The starting design is a helical minibinder of 84 residues with no reliably predicted position on its target, a Mor transcription activator family protein from Serratia. All structures and binding effects described here are model predictions, and experiments might show otherwise.

Target sequence: MKNPQDYLPHLTENMRQMVGVIGIDNTLSIMKLYGGQSIEMVSGVKDSVIKRQITQAIGESAADLLIRYFSRETIYIQMVSSVESKILRSKRNQEIGIRFSELIKDNQNYNNAVRVLSGEFALSDRQIYKIITRI

Starting binder sequence: SEKSEEALEIVRKFLAEIEGAIKAGEDFVSAFGPAAITHVSKLFKIFKSKESIRKIVSAFFNYFVSEDKEKALKEIEEVVRENQ

Predicted complex (target, then binder):
Amino acid sequence: MKNPQDYLPHLTENMRQMVGVIGIDNTLSIMKLYGGQSIEMVSGVKDSVIKRQITQAIGESAADLLIRYFSRETIYIQMVSSVESKILRSKRNQEIGIRFSELIKDNQNYNNAVRVLSGEFALSDRQIYKIITRI
Amino acid sequence: SEKSEEALEIVRKFLAEIEGAIKAGEDFVSAFGPAAITHVSKLFKIFKSKESIRKIVSAFFNYFVSEDKEKALKEIEEVVRENQ
């Protein structure tokens, strides 16, 4: 698992809200359980399959709080794999930026640096150009 | 208002609990979850609107990811006062 703090920038607003209510570990558990689905939070008055599953995953206290917080809402549960892909891409792009700075410091011209990075990271020169101009 | 000050005290205790745990060597994630469950439950007793609580929770995250802690704290206090 990646450093949990790395997840925070890549979460949707509803997942960020969920972390604020039940914590990051419990939120990741919900994302593993229902990722890619839209969930309507059921009332706490009736025993339901969803309430039971959530309670088993994160405990009764966190489950009751989560269901109360999102009551009467249908929320999309973000996939963990989507966030992890964004983390990996963010780290890769950061490494590309560092390598670009090193190449320029070693007197490589801009086009040569892009060519070298394209080979090192197996990305097209257009992709490299996009990454380094956004950093 | 007394309800504003009660809510601000809950917020301050929440932030102090997390910062204290981090100073004691606990990582942010381990400290945040238990503290959030405790303190958000208390906020539901003060604030009837979940929209108000959602704004406050959002401001918590901004505090911990912010480079300017003083500004982020003022933003939390403003949100708390505006949602009384």

The first mutant carries F32Y, in the binder's second helix, and gives a large predicted gain. The binder now adopts a defined position, with Y32 lying against target G20 and hydrogen bonding to its backbone. Glycine leaves the main chain exposed, so the added hydroxyl probably supplies an anchor that phenylalanine cannot. This mutant becomes the current lead.

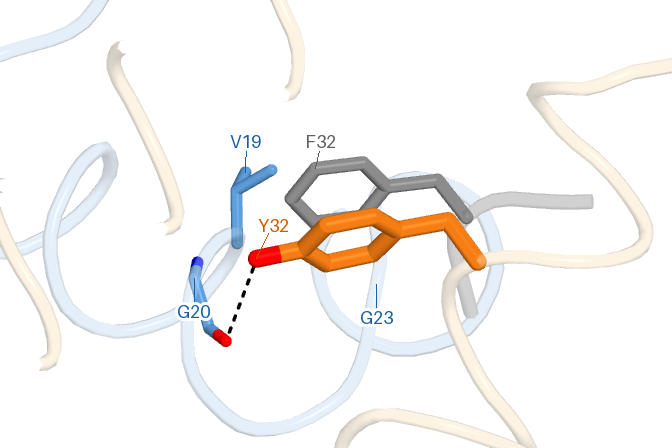
F32Y beside target V19, G20 and G23, with the old side chain gray, the new one orange and target residues blue. Throughout, dashed lines are the polar contacts of just the one model drawn; the text counts only contacts that most of the models share.

Adding I53M and F61Y, both in the third helix, is predicted to stabilize the complex. M53 meets target Y69 more lightly than isoleucine does, and Y61 keeps target R16 and V19 but lets go of L8. Some second-helix packing also disappears, so the contacts do not explain the gain. Both substitutions are carried forward.

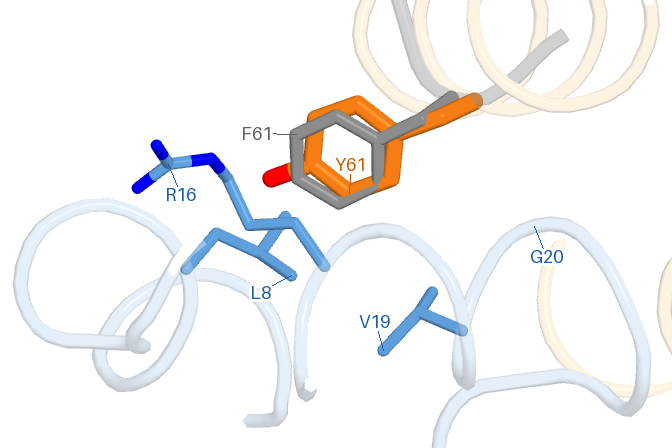
F61Y with target L8, R16, V19 and G20.

With I37L and R54A, predicted binding is much weaker. In the second helix, L37 retains target I22 and A62 but loses S61. In the third, alanine gives up the arginine's hydrogen bond to target Q17 and its salt bridge with E73. Either the altered shape or the missing polar links could be responsible, and neither substitution is kept.

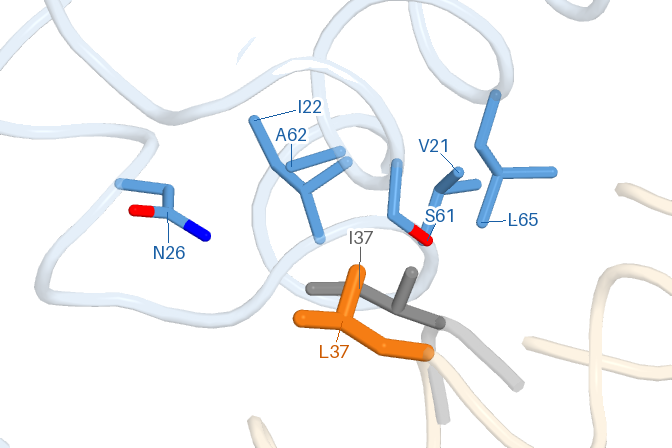
I37L among target I22, S61, A62 and their neighbors.

E67K, a charge reversal in a binder loop, is expected to reduce affinity. Neither side chain holds a steady contact with the target. Elsewhere, binder V29 and F44 gain packing while binder K50 loses its salt bridge with target E73, suggesting an indirect effect. The current lead stands.

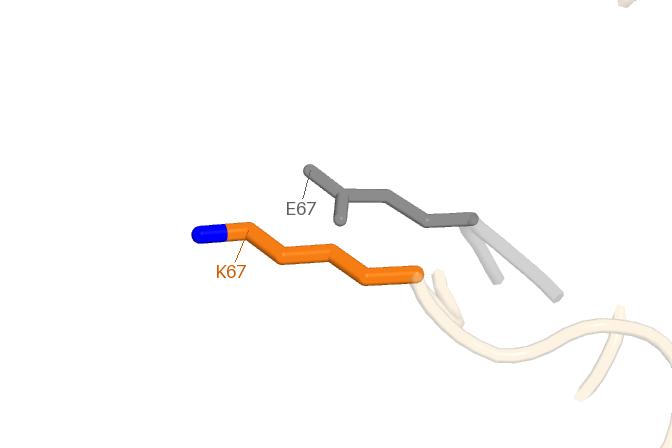
E67K, with no target residue near enough to be drawn.

Combining V29N and F44L in the second helix with F64A in the third leaves computed binding about the same. N29 replaces valine's glancing contacts with a hydrogen bond to target Q5 and packing against I24. L44 only grazes target R68 and Y69, and A64 vacates the ring's place against target L8, V19 and I24. Gains and losses may cancel, and the mutant is set aside.

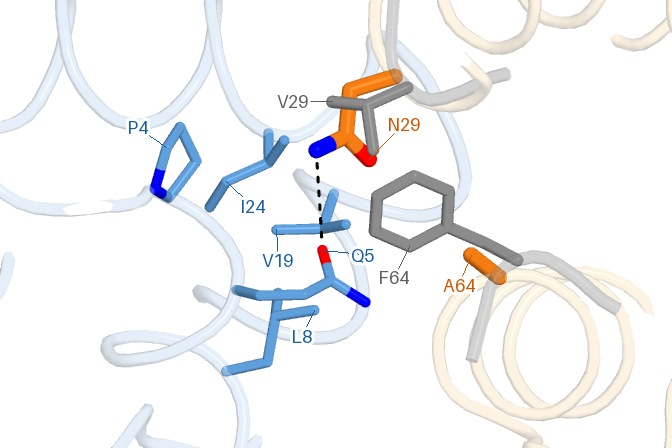
V29N and F64A with target P4, Q5, L8, V19 and I24.

The mutant bearing I37S, R54K and the reversion Y61F shows a large predicted loss. Serine merely brushes target S61, where isoleucine fills the space beside I22, S61 and A62. K54 preserves the salt bridge with target E73 but not the hydrogen bond to Q17, and F61 trades target V19 for L8. Lost nonpolar bulk at binder position 37 is a plausible cause, though it is not isolated here.

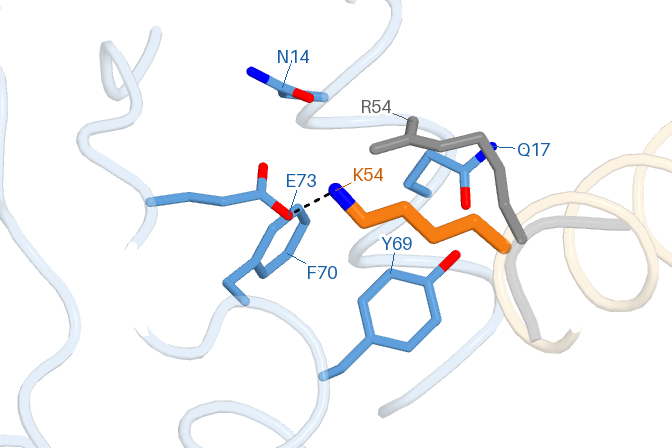
R54K near target Q17, Y69 and E73.

Y61L alone leaves predicted affinity essentially unchanged. Leucine keeps target R16 and exchanges V19 for L8 and G20, while neighboring binder F64 loses its packing. An aromatic ring thus appears dispensable at binder position 61 when another sizable hydrophobic group takes its place. The current lead retains tyrosine.

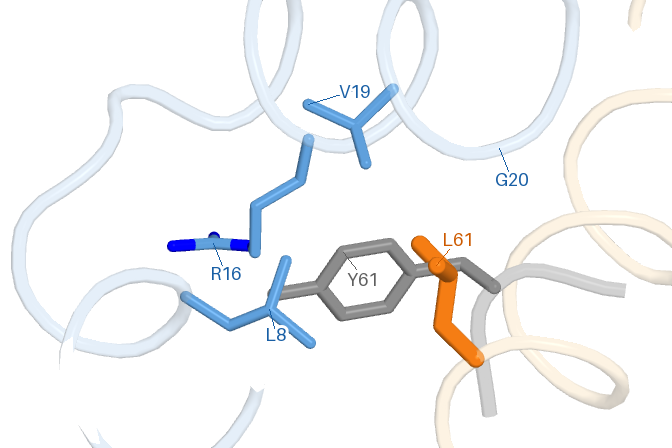
Y61L with target L8, R16, V19 and G20.

F60P, in the third helix, is predicted to destabilize the complex. The phenylalanine only skims target G20, and proline makes no lasting contact. Because proline lacks the amide hydrogen that a helix uses, the cost may lie in backbone distortion, which would fit the loss of the salt bridge between binder R54 and target E73.

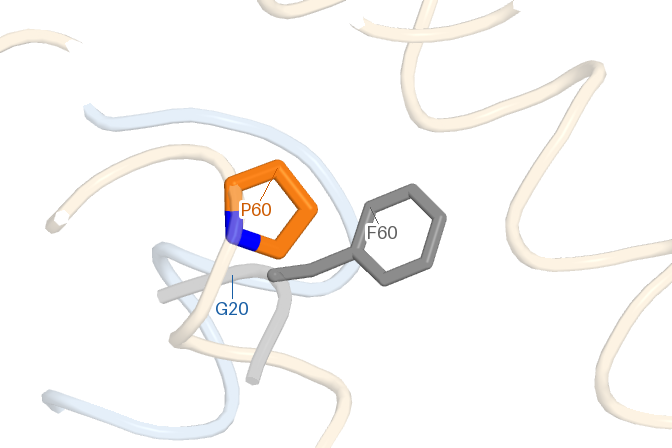
F60P beside target G20.

With V57I, also in the third helix, computed binding goes down. Valine nestles among target Q17, G20, V21 and Y69, whereas isoleucine keeps only G20 and Y69. A larger side chain making less contact suggests a tight site with little room for an extra carbon. Valine stays.

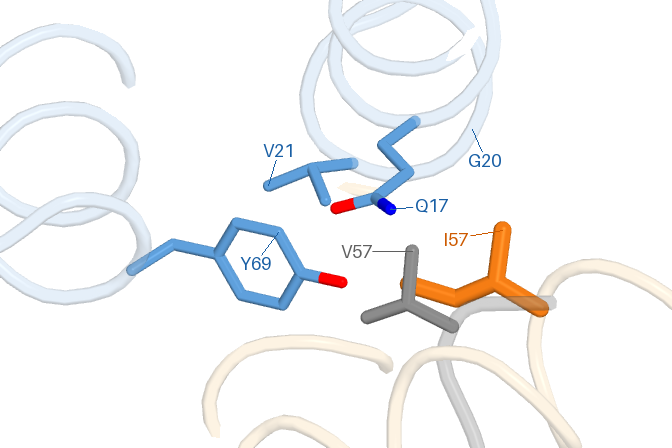
V57I among target Q17, G20, V21 and Y69.

The second-helix substitutions V29N, S41P and F44L produce no clear predicted change. N29 again hydrogen bonds to target Q5, and P41 rests against target L65, which serine scarcely reaches. L44 holds target R68 but loses the ring's contact with Y69. These effects seem to balance, and the current lead is unaltered.

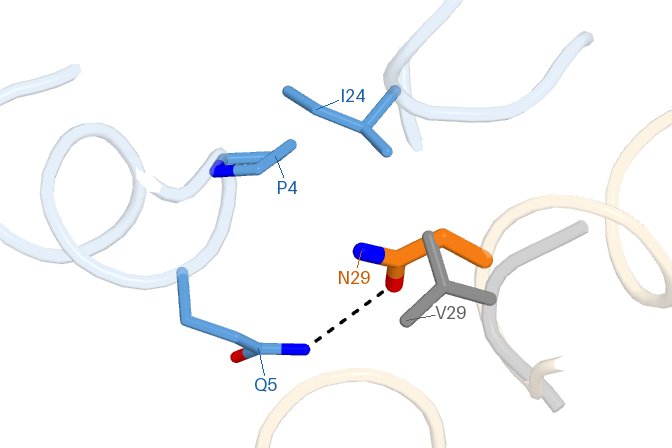
V29N with target P4, Q5 and I24.

Joining S41P to F44D and F60L is expected to reduce affinity. Proline again meets target L65, while L60 loses the faint contact with target G20. D44 forms a salt bridge with target R68 in place of aromatic packing against R68 and Y69. An ion pair must compete with water and may not repay the lost nonpolar contact, although the change at binder position 60 could also contribute.

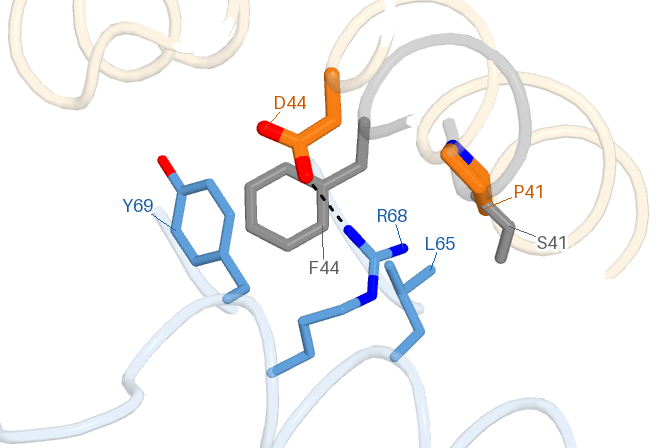
F44D and S41P beside target L65, R68 and Y69.

Together, Y32L, I37V and F60Y are predicted to destabilize the complex greatly. L32 cannot make the tyrosine's hydrogen bond to target G20, the shorter V37 only loosely reaches the site around target I22, S61 and A62, and Y60 finds no steady partner. Given the effect of F32Y alone, removing that tyrosine probably accounts for part of the loss.

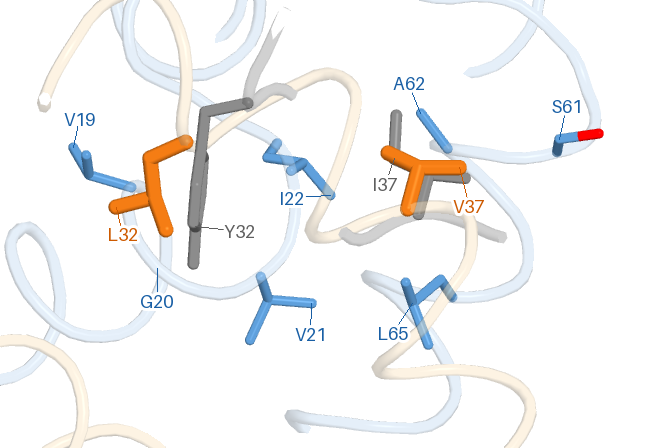
I37V and Y32L with target residues including V19, G20, I22, S61 and A62.

The single substitution I37K brings a large predicted loss. Isoleucine sits against target I22, S61 and A62, but with lysine the binder can no longer be placed reliably. A likely reason is the cost of burying a charge in this mostly nonpolar site.

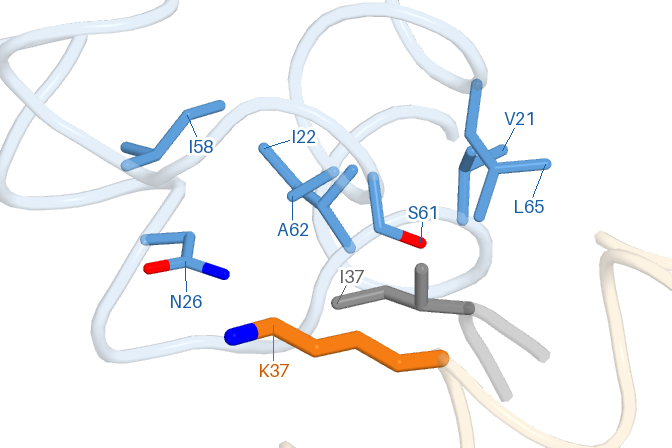
I37K with nearby target residues, including I22, I58, S61 and A62.

For I37Y with F60S, computed binding goes down sharply. The binder again lacks a dependable position, so no new contacts can be assigned. Tyrosine may be too large for the isoleucine's place between target I22 and A62, while serine removes a ring near target G20 that might also support the binder's own fold.

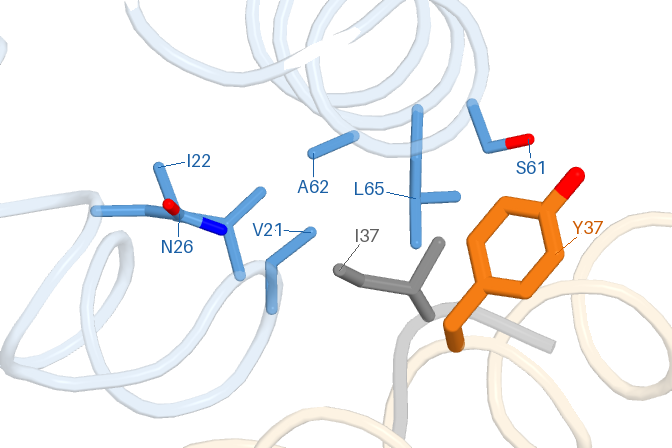
I37Y with target V21, I22, N26, S61, A62 and L65.

When S41P, F64A and E67K are combined, predicted binding is stronger. P41 firms up the contact with target L65. A64 surrenders the packing against target L8, V19 and I24, but its backbone hydrogen bonds to Q5, which binder K67 now lightly touches. Binder V29 also gains target I24 and D25, and target I22 passes from binder I37 to Y32. A small resettling of the binder may explain the gain, but no one substitution can be credited, since each also occurs in neutral or weaker mutants. This combination becomes the current lead.

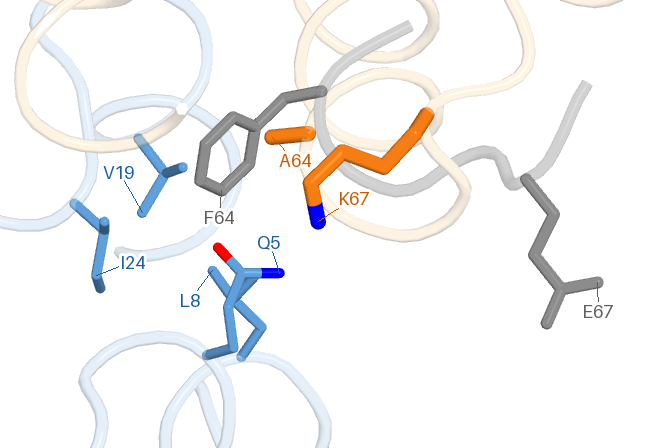
F64A and E67K with target Q5, L8, V19 and I24.

On this background, Y32V, G33L and F44D are expected to reduce affinity severely. None of the new side chains holds on to the target. The hydrogen bond from binder Y32 to target G20 is gone, as is the packing of binder F44 against target L65, R68 and Y69. Leucine may also crowd the spot where binder G33 approaches target I22. Binder I37 loses target S61 and A62 as well, suggesting that the second helix has been displaced.

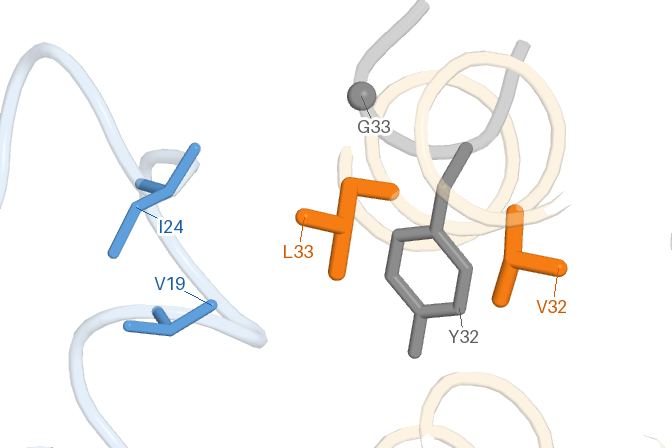
Y32V and G33L near target V19 and I24, with the old binder laid onto the new pose.

With F28S, K50F and F60E, predicted binding is far weaker, and no trustworthy arrangement of the complex emerges. In the current lead, third-helix K50 lies against target Y69, hydrogen bonds to its backbone and pairs with E73; a phenylalanine side chain can make neither polar link. E60 puts a charge where the ring now rests on target G20. Binder F28, in the second helix, has no steady target contact but might support the fold. The individual effects cannot be separated, and the mutant is dropped.

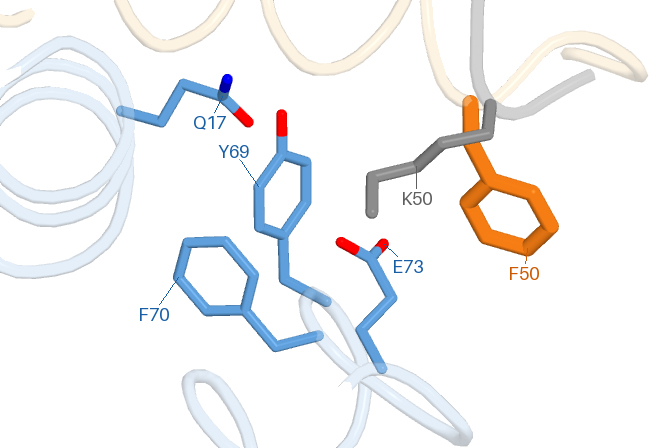
K50F near target Q17, Y69, F70 and E73, with the mutant laid onto the earlier design's pose.

The best design overall therefore carries F32Y, S41P, I53M, F61Y, F64A and E67K. It shows a large predicted gain over the start, and its interface is modelled with confidence.

Final binder sequence: SEKSEEALEIVRKFLAEIEGAIKAGEDFVSAYGPAAITHVPKLFKIFKSKESMRKIVSAFYNYAVSKDKEKALKEIEEVVRENQ

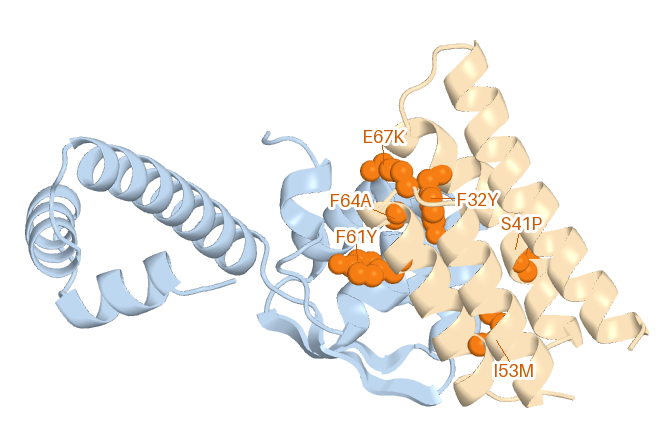
The whole final complex, with the target pale blue, the binder pale orange and side chains that differ from the start as orange spheres.

The predictions favor a binder that lays two helices across the target surface around G20, I22, L65 and Y69. On the second helix, the clearest preference is tyrosine at position 32, hydrogen bonded to the backbone of target G20. Position 37 favors isoleucine against target S61 and A62: every mutant replacing it shows a large predicted loss, although only lysine is tested alone. Binder V40, P41 and F44 cover target L65, and position 44 appears to prefer a hydrophobic side chain, with leucine tolerated in combination.

On the third helix, the predictions favor a compact valine at position 57 and a sizable side chain such as tyrosine or leucine at 61. Binder K50 and R54, facing target E73 and Q17, seem worth keeping, though that evidence comes from combined substitutions. Likewise, P41, A64 and K67 are favored only as a set. The changes to avoid, by these predictions, are a charge at binder position 37, extra bulk at 57, proline at 60, loss of the tyrosine at 32 and probably aspartate at 44.